Binder mutations against a DUF3785 protein

The target is a DUF3785 domain-containing protein from Eubacteriales.

Target sequence: MSYKFTFEEKEYDLNEEKLVGFFNDEENEILGIDENKILDMLNNSTEVDFEKTYYKEVCENCLAGKAEKKKVFDYLEYYFYVYSKNGTYVSSNISNEYDGLSFTRLERQKTVDTSYIVTINVCAHCGDFTIEIEKFEL

Starting binder: QRYRKLSPLQKRIREEMKIIIAEIVAEIMARLPDSGDEEARDRLREALKLDFWKQFVRFERATGLGEQ

Modelled complex:
Amino acid sequence: MSYKFTFEEKEYDLNEEKLVGFFNDEENEILGIDENKILDMLNNSTEVDFEKTYYKEVCENCLAGKAEKKKVFDYLEYYFYVYSKNGTYVSSNISNEYDGLSFTRLERQKTVDTSYIVTINVCAHCGDFTIEIEKFEL
Amino acid sequence: QRYRKLSPLQKRIREEMKIIIAEIVAEIMARLPDSGDEEARDRLREALKLDFWKQFVRFERATGLGEQ
């Protein structure tokens, strides 16, 4: 499975070969989510909007910017919520079924009990990416 | 690598930032006029928490705050 998008007239293809890390919350692991599930969620959403960001570490794959001795390196990022019930994925704020709902409403209904942030971080040059999941209840 | 594990200090800083963000968002929500649309209020609260967290993580990654 893949997710394709364009940012500033450049095309990106997020797929299994480009995934360089998948980090589920070690202390609060969520079940029922893997790379294919995340990419499927992106493909079925109208809410996805990657943004330019900067990271002090160079991309290990392409090293873009290292020869120019840059202090920060270009990445694209997207953040969204996923929710679980009893440790297993149930829904996400980017799904079409979430329209008009909220975590608070779903929690009152006992449909979900835990909230997480998913962070997708993409090298702006080569498209290698990571997925990070962290429990996020403020 | 860009997906390096967080240092103990970075973990502590992140936990403190979560508390601060929760307090800021609660104050913002308390000052907003209540339109009666509970779902819109809840979605705004969720969006504000995410936006503040996102800005902090971007700063952390660009500067290396709390490394070592």
């Amino acid at each position: 499975m893949s997710y394709k998008f364009t940012f500033e007239e450049k095309e990106y293809d997020l797929n299994e070969e480009k995934l360089v890390g998948f980090f589920n919350d070690e202390e609060n692991e969520i079940l029922g989510i893997d790379e294919n599930k995340i990419l499927d969620m992106l493909n079925n959403s109208t809410e996805v909007d990657f943004e330019k960001t900067y990271y002090k570490e160079v991309c290990e794959n392409c090293l873009a910017g290292k020869a120019e001795k840059k202090k920060v390196f270009d990445y694209l990022e997207y953040y969204f919520y996923v929710y679980s019930k009893n440790g297993t994925y149930v829904s996400s704020n980017i799904s079409n079924e979430y329209d008009g709902l909220s975590f608070t409403r779903l929690e009152r209904q006992k449909t979900v009990d835990t909230s997480y942030i998913v962070t997708i971080n993409v090298c702006a040059h080569c498209g290698d990416f990571t997925i990070e999941i962290e429990k996020f209840e403020l | 690598q860009r997906y390096r594990k967080l240092s103990p200090l970075q973990k502590r800083i992140r936990e403190e930032m979560k508390i601060i963000i929760a307090e800021i968002v609660a104050e913002i929500m308390a000052r907003l006029p209540d339109s009666g649309d509970e779902e819109a209020r809840d979605r705004l609260r969720e969006a504000l928490k995410l936006d503040f967290w996102k800005q902090f993580v971007r700063f952390e990654r660009a500067t290396g705050l709390g490394e070592q």

All structures and binding outcomes here are computed predictions, not measurements.

Problem: Would I regret ordering the binder with Y3L, R4W, L50V and K54F?

Solution: Not really; predicted binding is about unchanged, so the start remains the running best. In the binder's second helix, Val50 keeps leucine's packing partners. Phe54 gives up a salt bridge to target Glu51 but packs more widely, which may compensate. Binder loop positions 3 and 4 switch to target Glu132 and Phe23.

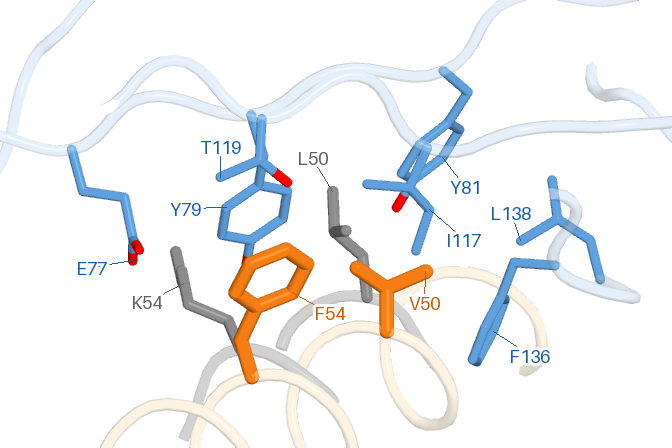
L50V and K54F are shown near target Tyr79, Tyr81 and Ile117, with old side chains gray, new ones orange and target residues blue. The close-ups each come from a single predicted structure, whose polar contacts are dashed; some don't hold up in repeat predictions, and the text doesn't count them.

Problem: True or false: compared with the running best, A62D changes binding very little.

Solution: False; predicted binding improves, and this mutant becomes the running best. Alanine and aspartate both merely graze target Tyr54, Tyr55 and Lys56, so local contacts do not explain the gain. Elsewhere, binder Lys18 gains a hydrogen bond to the backbone of target Lys135.

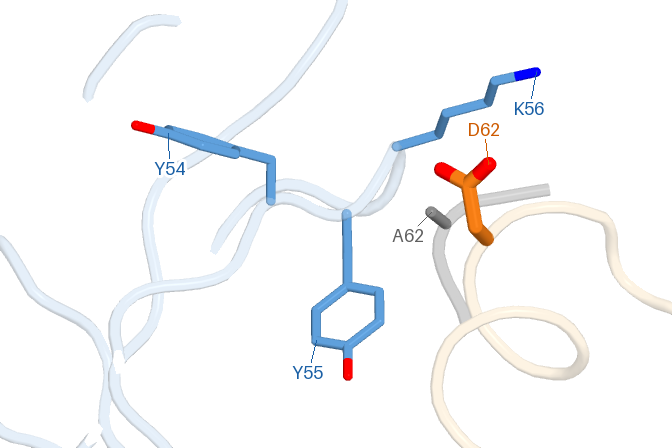
A62D is shown beside target Tyr54, Tyr55 and Lys56.

Problem: Weaker or stronger: the binder with R2H?

Solution: Neither, as modelled, so Arg2 stays. Both side chains at this binder loop position only brush target Phe23, suggesting there is little to lose.

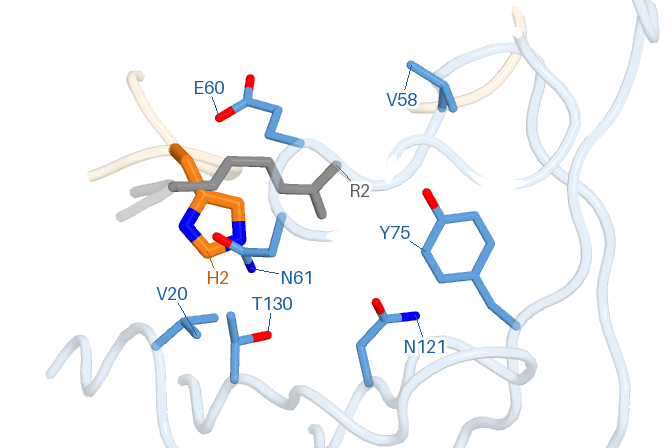
R2H is shown with target Val20, Glu60 and Tyr75.

Problem: Is the mutant with R4M, K18A, R43K and L50N one I'd regret ordering?

Solution: Probably; predicted binding gets far worse. Binder Met4 and Ala18 lose salt bridges to target Glu132 and Glu134, respectively. Binder Lys43 lacks arginine's hydrogen bonds to the target backbone, and polar Asn50 abandons leucine's hydrophobic packing. The binder also shifts, and no single mutation can be blamed.

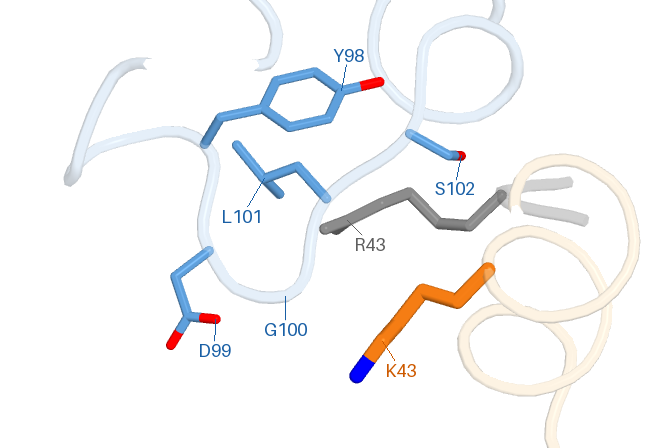
R43K is shown along target Tyr98 through Ser102.

Problem: True or false: Y3F, L50I, R58K and D62E together leave binding much as it is.

Solution: False; computed binding deteriorates sharply. Binder Phe3 and Glu62 gain packing, but Ile50 loses target Tyr79, and binder Lys58 bridges to target Glu51 without reaching Glu77 as arginine does. These helix losses may outweigh the gains, though neither is tested alone.

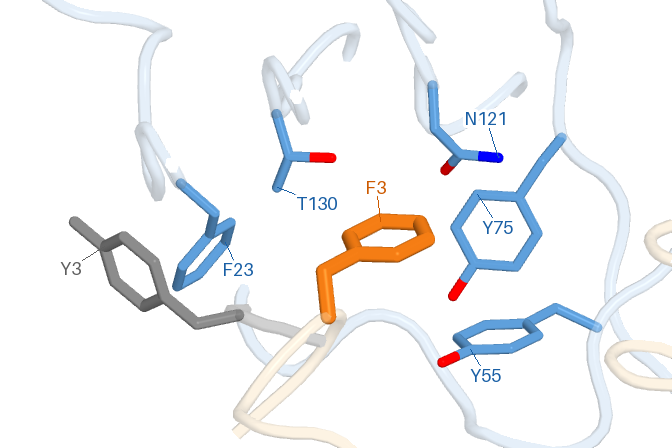
Y3F is shown near target Phe23, Tyr55 and Thr130, with the old binder laid onto the new pose.

Problem: Does R43F make binding weaker or stronger?

Solution: Far weaker, the prediction says. Arg43, in the binder's second helix, packs against target Tyr98 and hydrogen-bonds to the backbone of target Tyr98 and Leu101. Phenylalanine rests on the neighbouring loop, but its ring cannot donate those bonds, a likely reason for the drop.

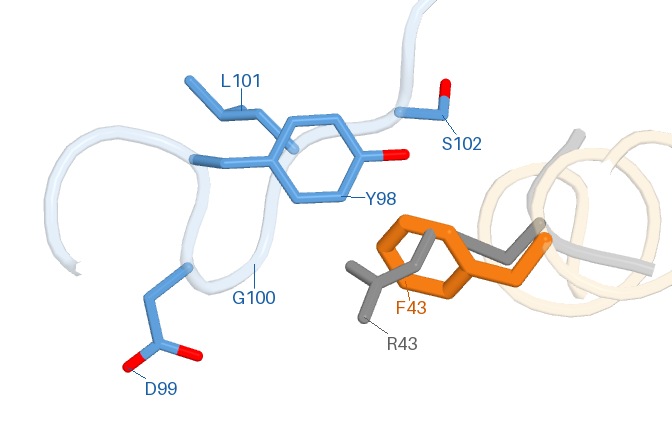
R43F is shown with target Tyr98, Gly100, Leu101 and Ser102.

Problem: Binding-wise, would I regret ordering D42Y?

Solution: Probably; modelled binding gets worse. Binder Asp42, on the same helix, both touches and hydrogen-bonds to target Ser102. Tyrosine keeps only the packing, suggesting that a compact acceptor suits this polar spot better.

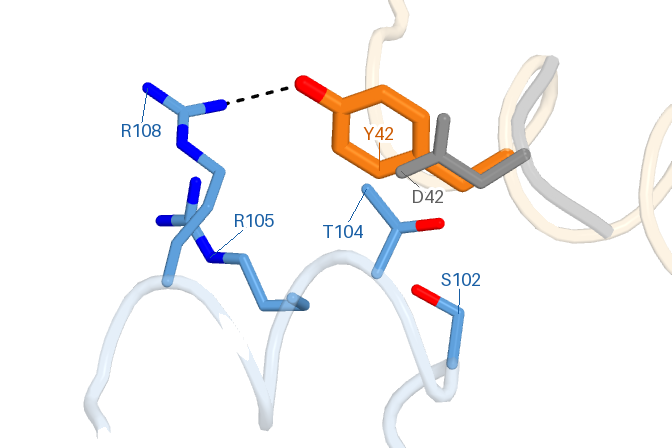
D42Y is shown near target Ser102, Thr104 and Arg105.

Problem: True or false: E38G makes very little difference to binding.

Solution: True, as predicted, and the mutation is not kept. Glycine removes a salt bridge from the binder's second helix to target Arg108. That pair seems dispensable, although new contacts from the binder's N-terminal loop could mask a cost.

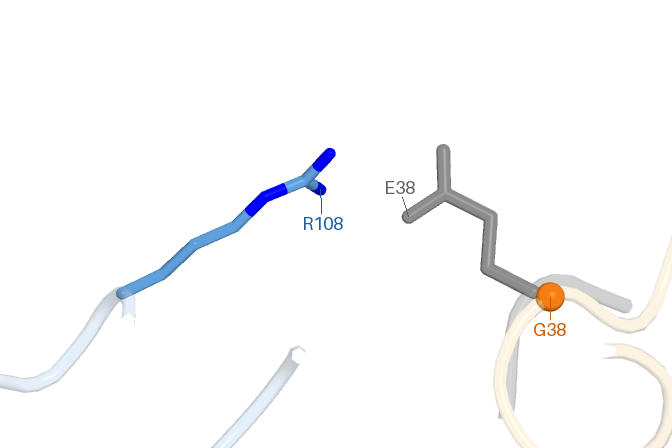
E38G is shown beside target Arg108.

Problem: Weaker or stronger: the binder with R14Y, R43Y, L50F and K54T?

Solution: Far weaker, by prediction. Binder Tyr14 and Thr54 lose salt bridges to target Glu134 and Glu51, respectively. Binder Tyr43 still bonds to the target backbone but leaves target Tyr98, while binder Phe50 keeps leucine's packing partners without its backbone hydrogen bond. The individual costs cannot be separated.

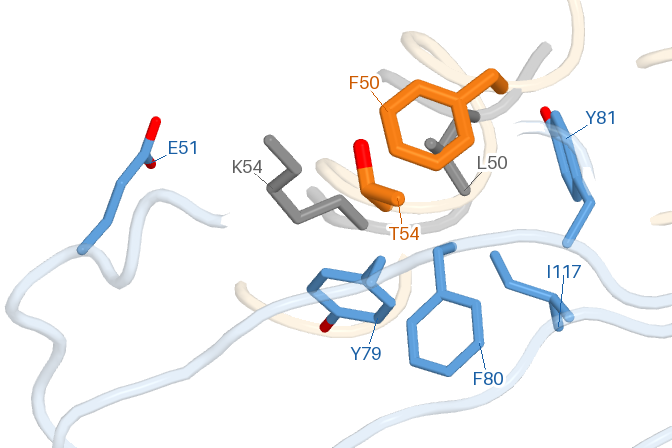
L50F and K54T are shown with target Glu51, Tyr79 and Tyr81.

Problem: Is L50M something I'd regret ordering?

Solution: Not really; expected binding is about the same, and binder Leu50 stays. Methionine preserves the packing against target Tyr79, Tyr81 and Ile117 and the backbone hydrogen bond to Tyr81, and also reaches target Phe80. A flexible hydrophobic chain apparently serves this patch equally well.

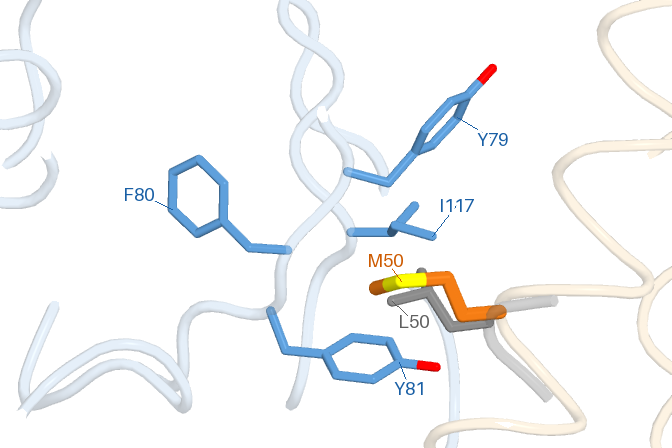
L50M is shown against target Tyr79, Phe80, Tyr81 and Ile117.

Problem: True or false: R14E hardly changes binding relative to the running best.

Solution: False; predicted binding deteriorates. Arg14, in the binder's first helix, forms a salt bridge with target Glu134. Glutamate puts a negative charge beside that acid, probably turning attraction into repulsion.

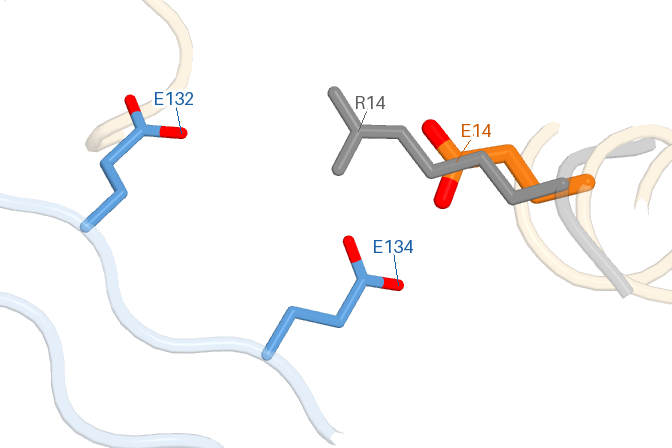
R14E is shown near target Glu132 and Glu134.

Problem: Is binding weaker or stronger with K54M?

Solution: Weaker, as computed. Methionine keeps binder Lys54's contact with target Tyr79 but cannot pair with target Glu51. The earlier mutant containing K54F also loses this bridge, yet holds level, perhaps through its broader packing or its other mutations.

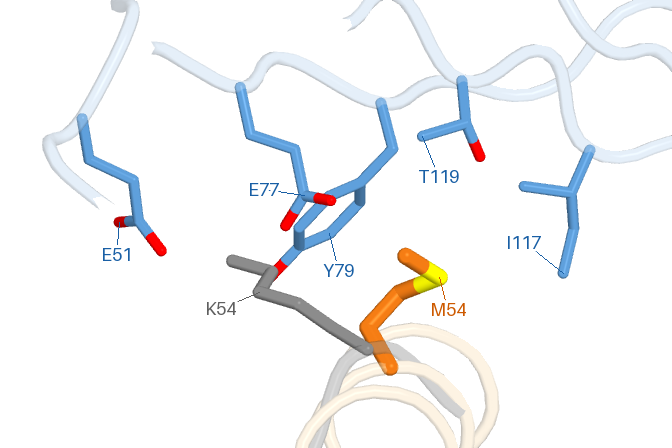
K54M is shown with target Glu51, Glu77 and Tyr79.

Problem: Would I be sorry to order Q1M, R14Q, D42Y and L50F together?

Solution: Probably; predicted binding is far worse. The mutant cannot be placed reliably on the target, so its contacts offer no explanation. It does replace binder Arg14 and Asp42, the partners of target Glu134 and Ser102, and D42Y alone is already unfavorable.

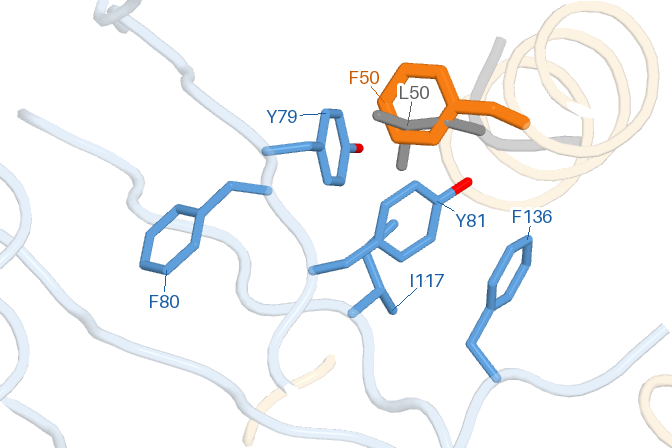
L50F is shown near target Tyr79, Tyr81 and Phe136.

Problem: True or false: Y3I changes binding very little.

Solution: True in the prediction, so binder Tyr3 stays. Its ring lies against target Phe23, which isoleucine only skims, suggesting this loop contact contributes little.

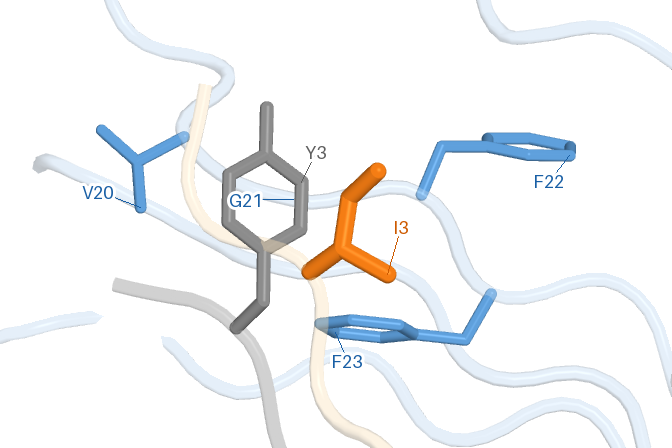
Y3I is shown along target Val20 through Phe23.

Problem: Weaker or stronger: the binder with R4K?

Solution: Neither, by prediction, and the running best stands. There, binder Arg4 touches target Phe23 and pairs with target Glu132, whereas lysine finds no lasting partner. A new salt bridge from binder Lys5 to target Glu26 may make up the difference.

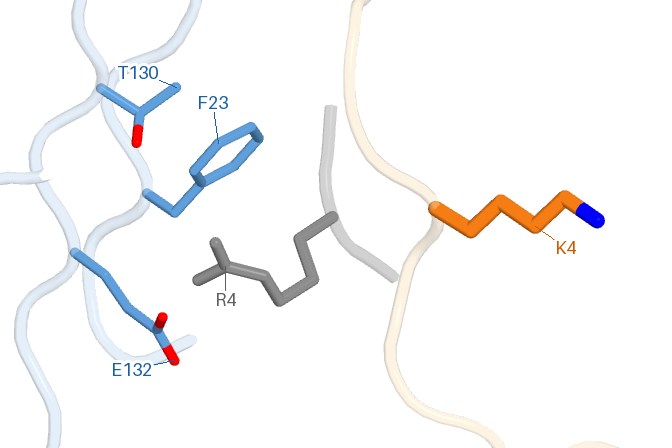
R4K is shown with target Phe23, Thr130 and Glu132.

Problem: Is the mutant with Q1G, R2P, S7T and D62L one I'd regret ordering?

Solution: No, it improves predicted binding and becomes the running best. Binder Pro2 settles against target Tyr55 and Glu57, and binder Leu62 against target Val72, where their predecessors make only glancing contacts. Binder Gly1 scarcely meets the target, and position 7 has no stable contact before or after. The added nonpolar packing plausibly helps, but no mutation can be credited alone.

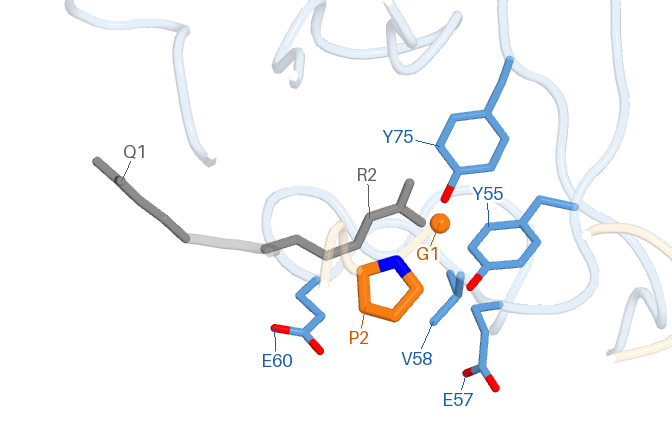
R2P and Q1G are shown near target Tyr55, Glu57 and Glu60, with the old binder laid onto the new pose.

This mutant is the overall best, and it is predicted to bind far better than the start. Its net mutations are Q1G, R2P, S7T and A62L, the last reached by way of aspartate.

Final binder: GPYRKLTPLQKRIREEMKIIIAEIVAEIMARLPDSGDEEARDRLREALKLDFWKQFVRFERLTGLGEQ

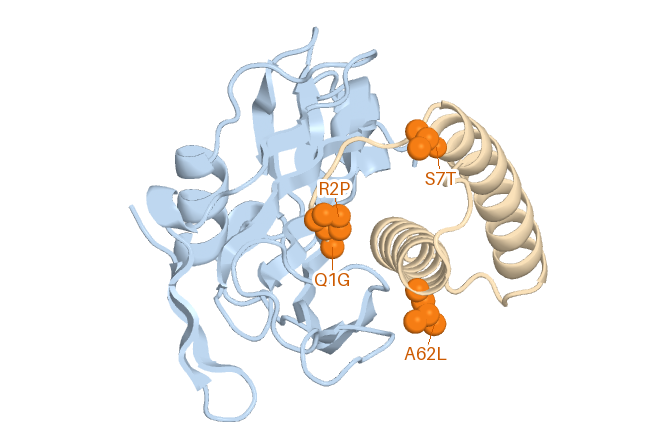
The final complex is shown with the target pale blue, the binder pale orange and the side chains that differ from the start as orange spheres.

The predictions favor a binder whose second helix lays hydrophobic side chains on target Tyr79, Tyr81, Ile117 and Phe136. Leucine or methionine suits binder position 50, alongside Trp53, which is never mutated here. Valine at 50 appears in a neutral mutant, and asparagine, isoleucine and phenylalanine in far worse ones, always with other mutations.

Around that patch, the predictions favor specific polar partners: binder Arg43 for the backbone of target Tyr98 and Leu101, binder Asp42 for target Ser102, binder Arg14 for target Glu134, and binder Lys54 for target Glu51. Single mutations support each of these. Binder Lys18 and Arg58 also meet target acids, though the evidence for them comes only from combined mutations. At the edges, binder Pro2 and Leu62 are favored as part of a group, while positions 3, 4 and 38 tolerate change. The changes to avoid, on these predictions, are aromatic rings at binder positions 42 and 43, a negative charge at 14, and an uncompensated loss of the positive charge at 54.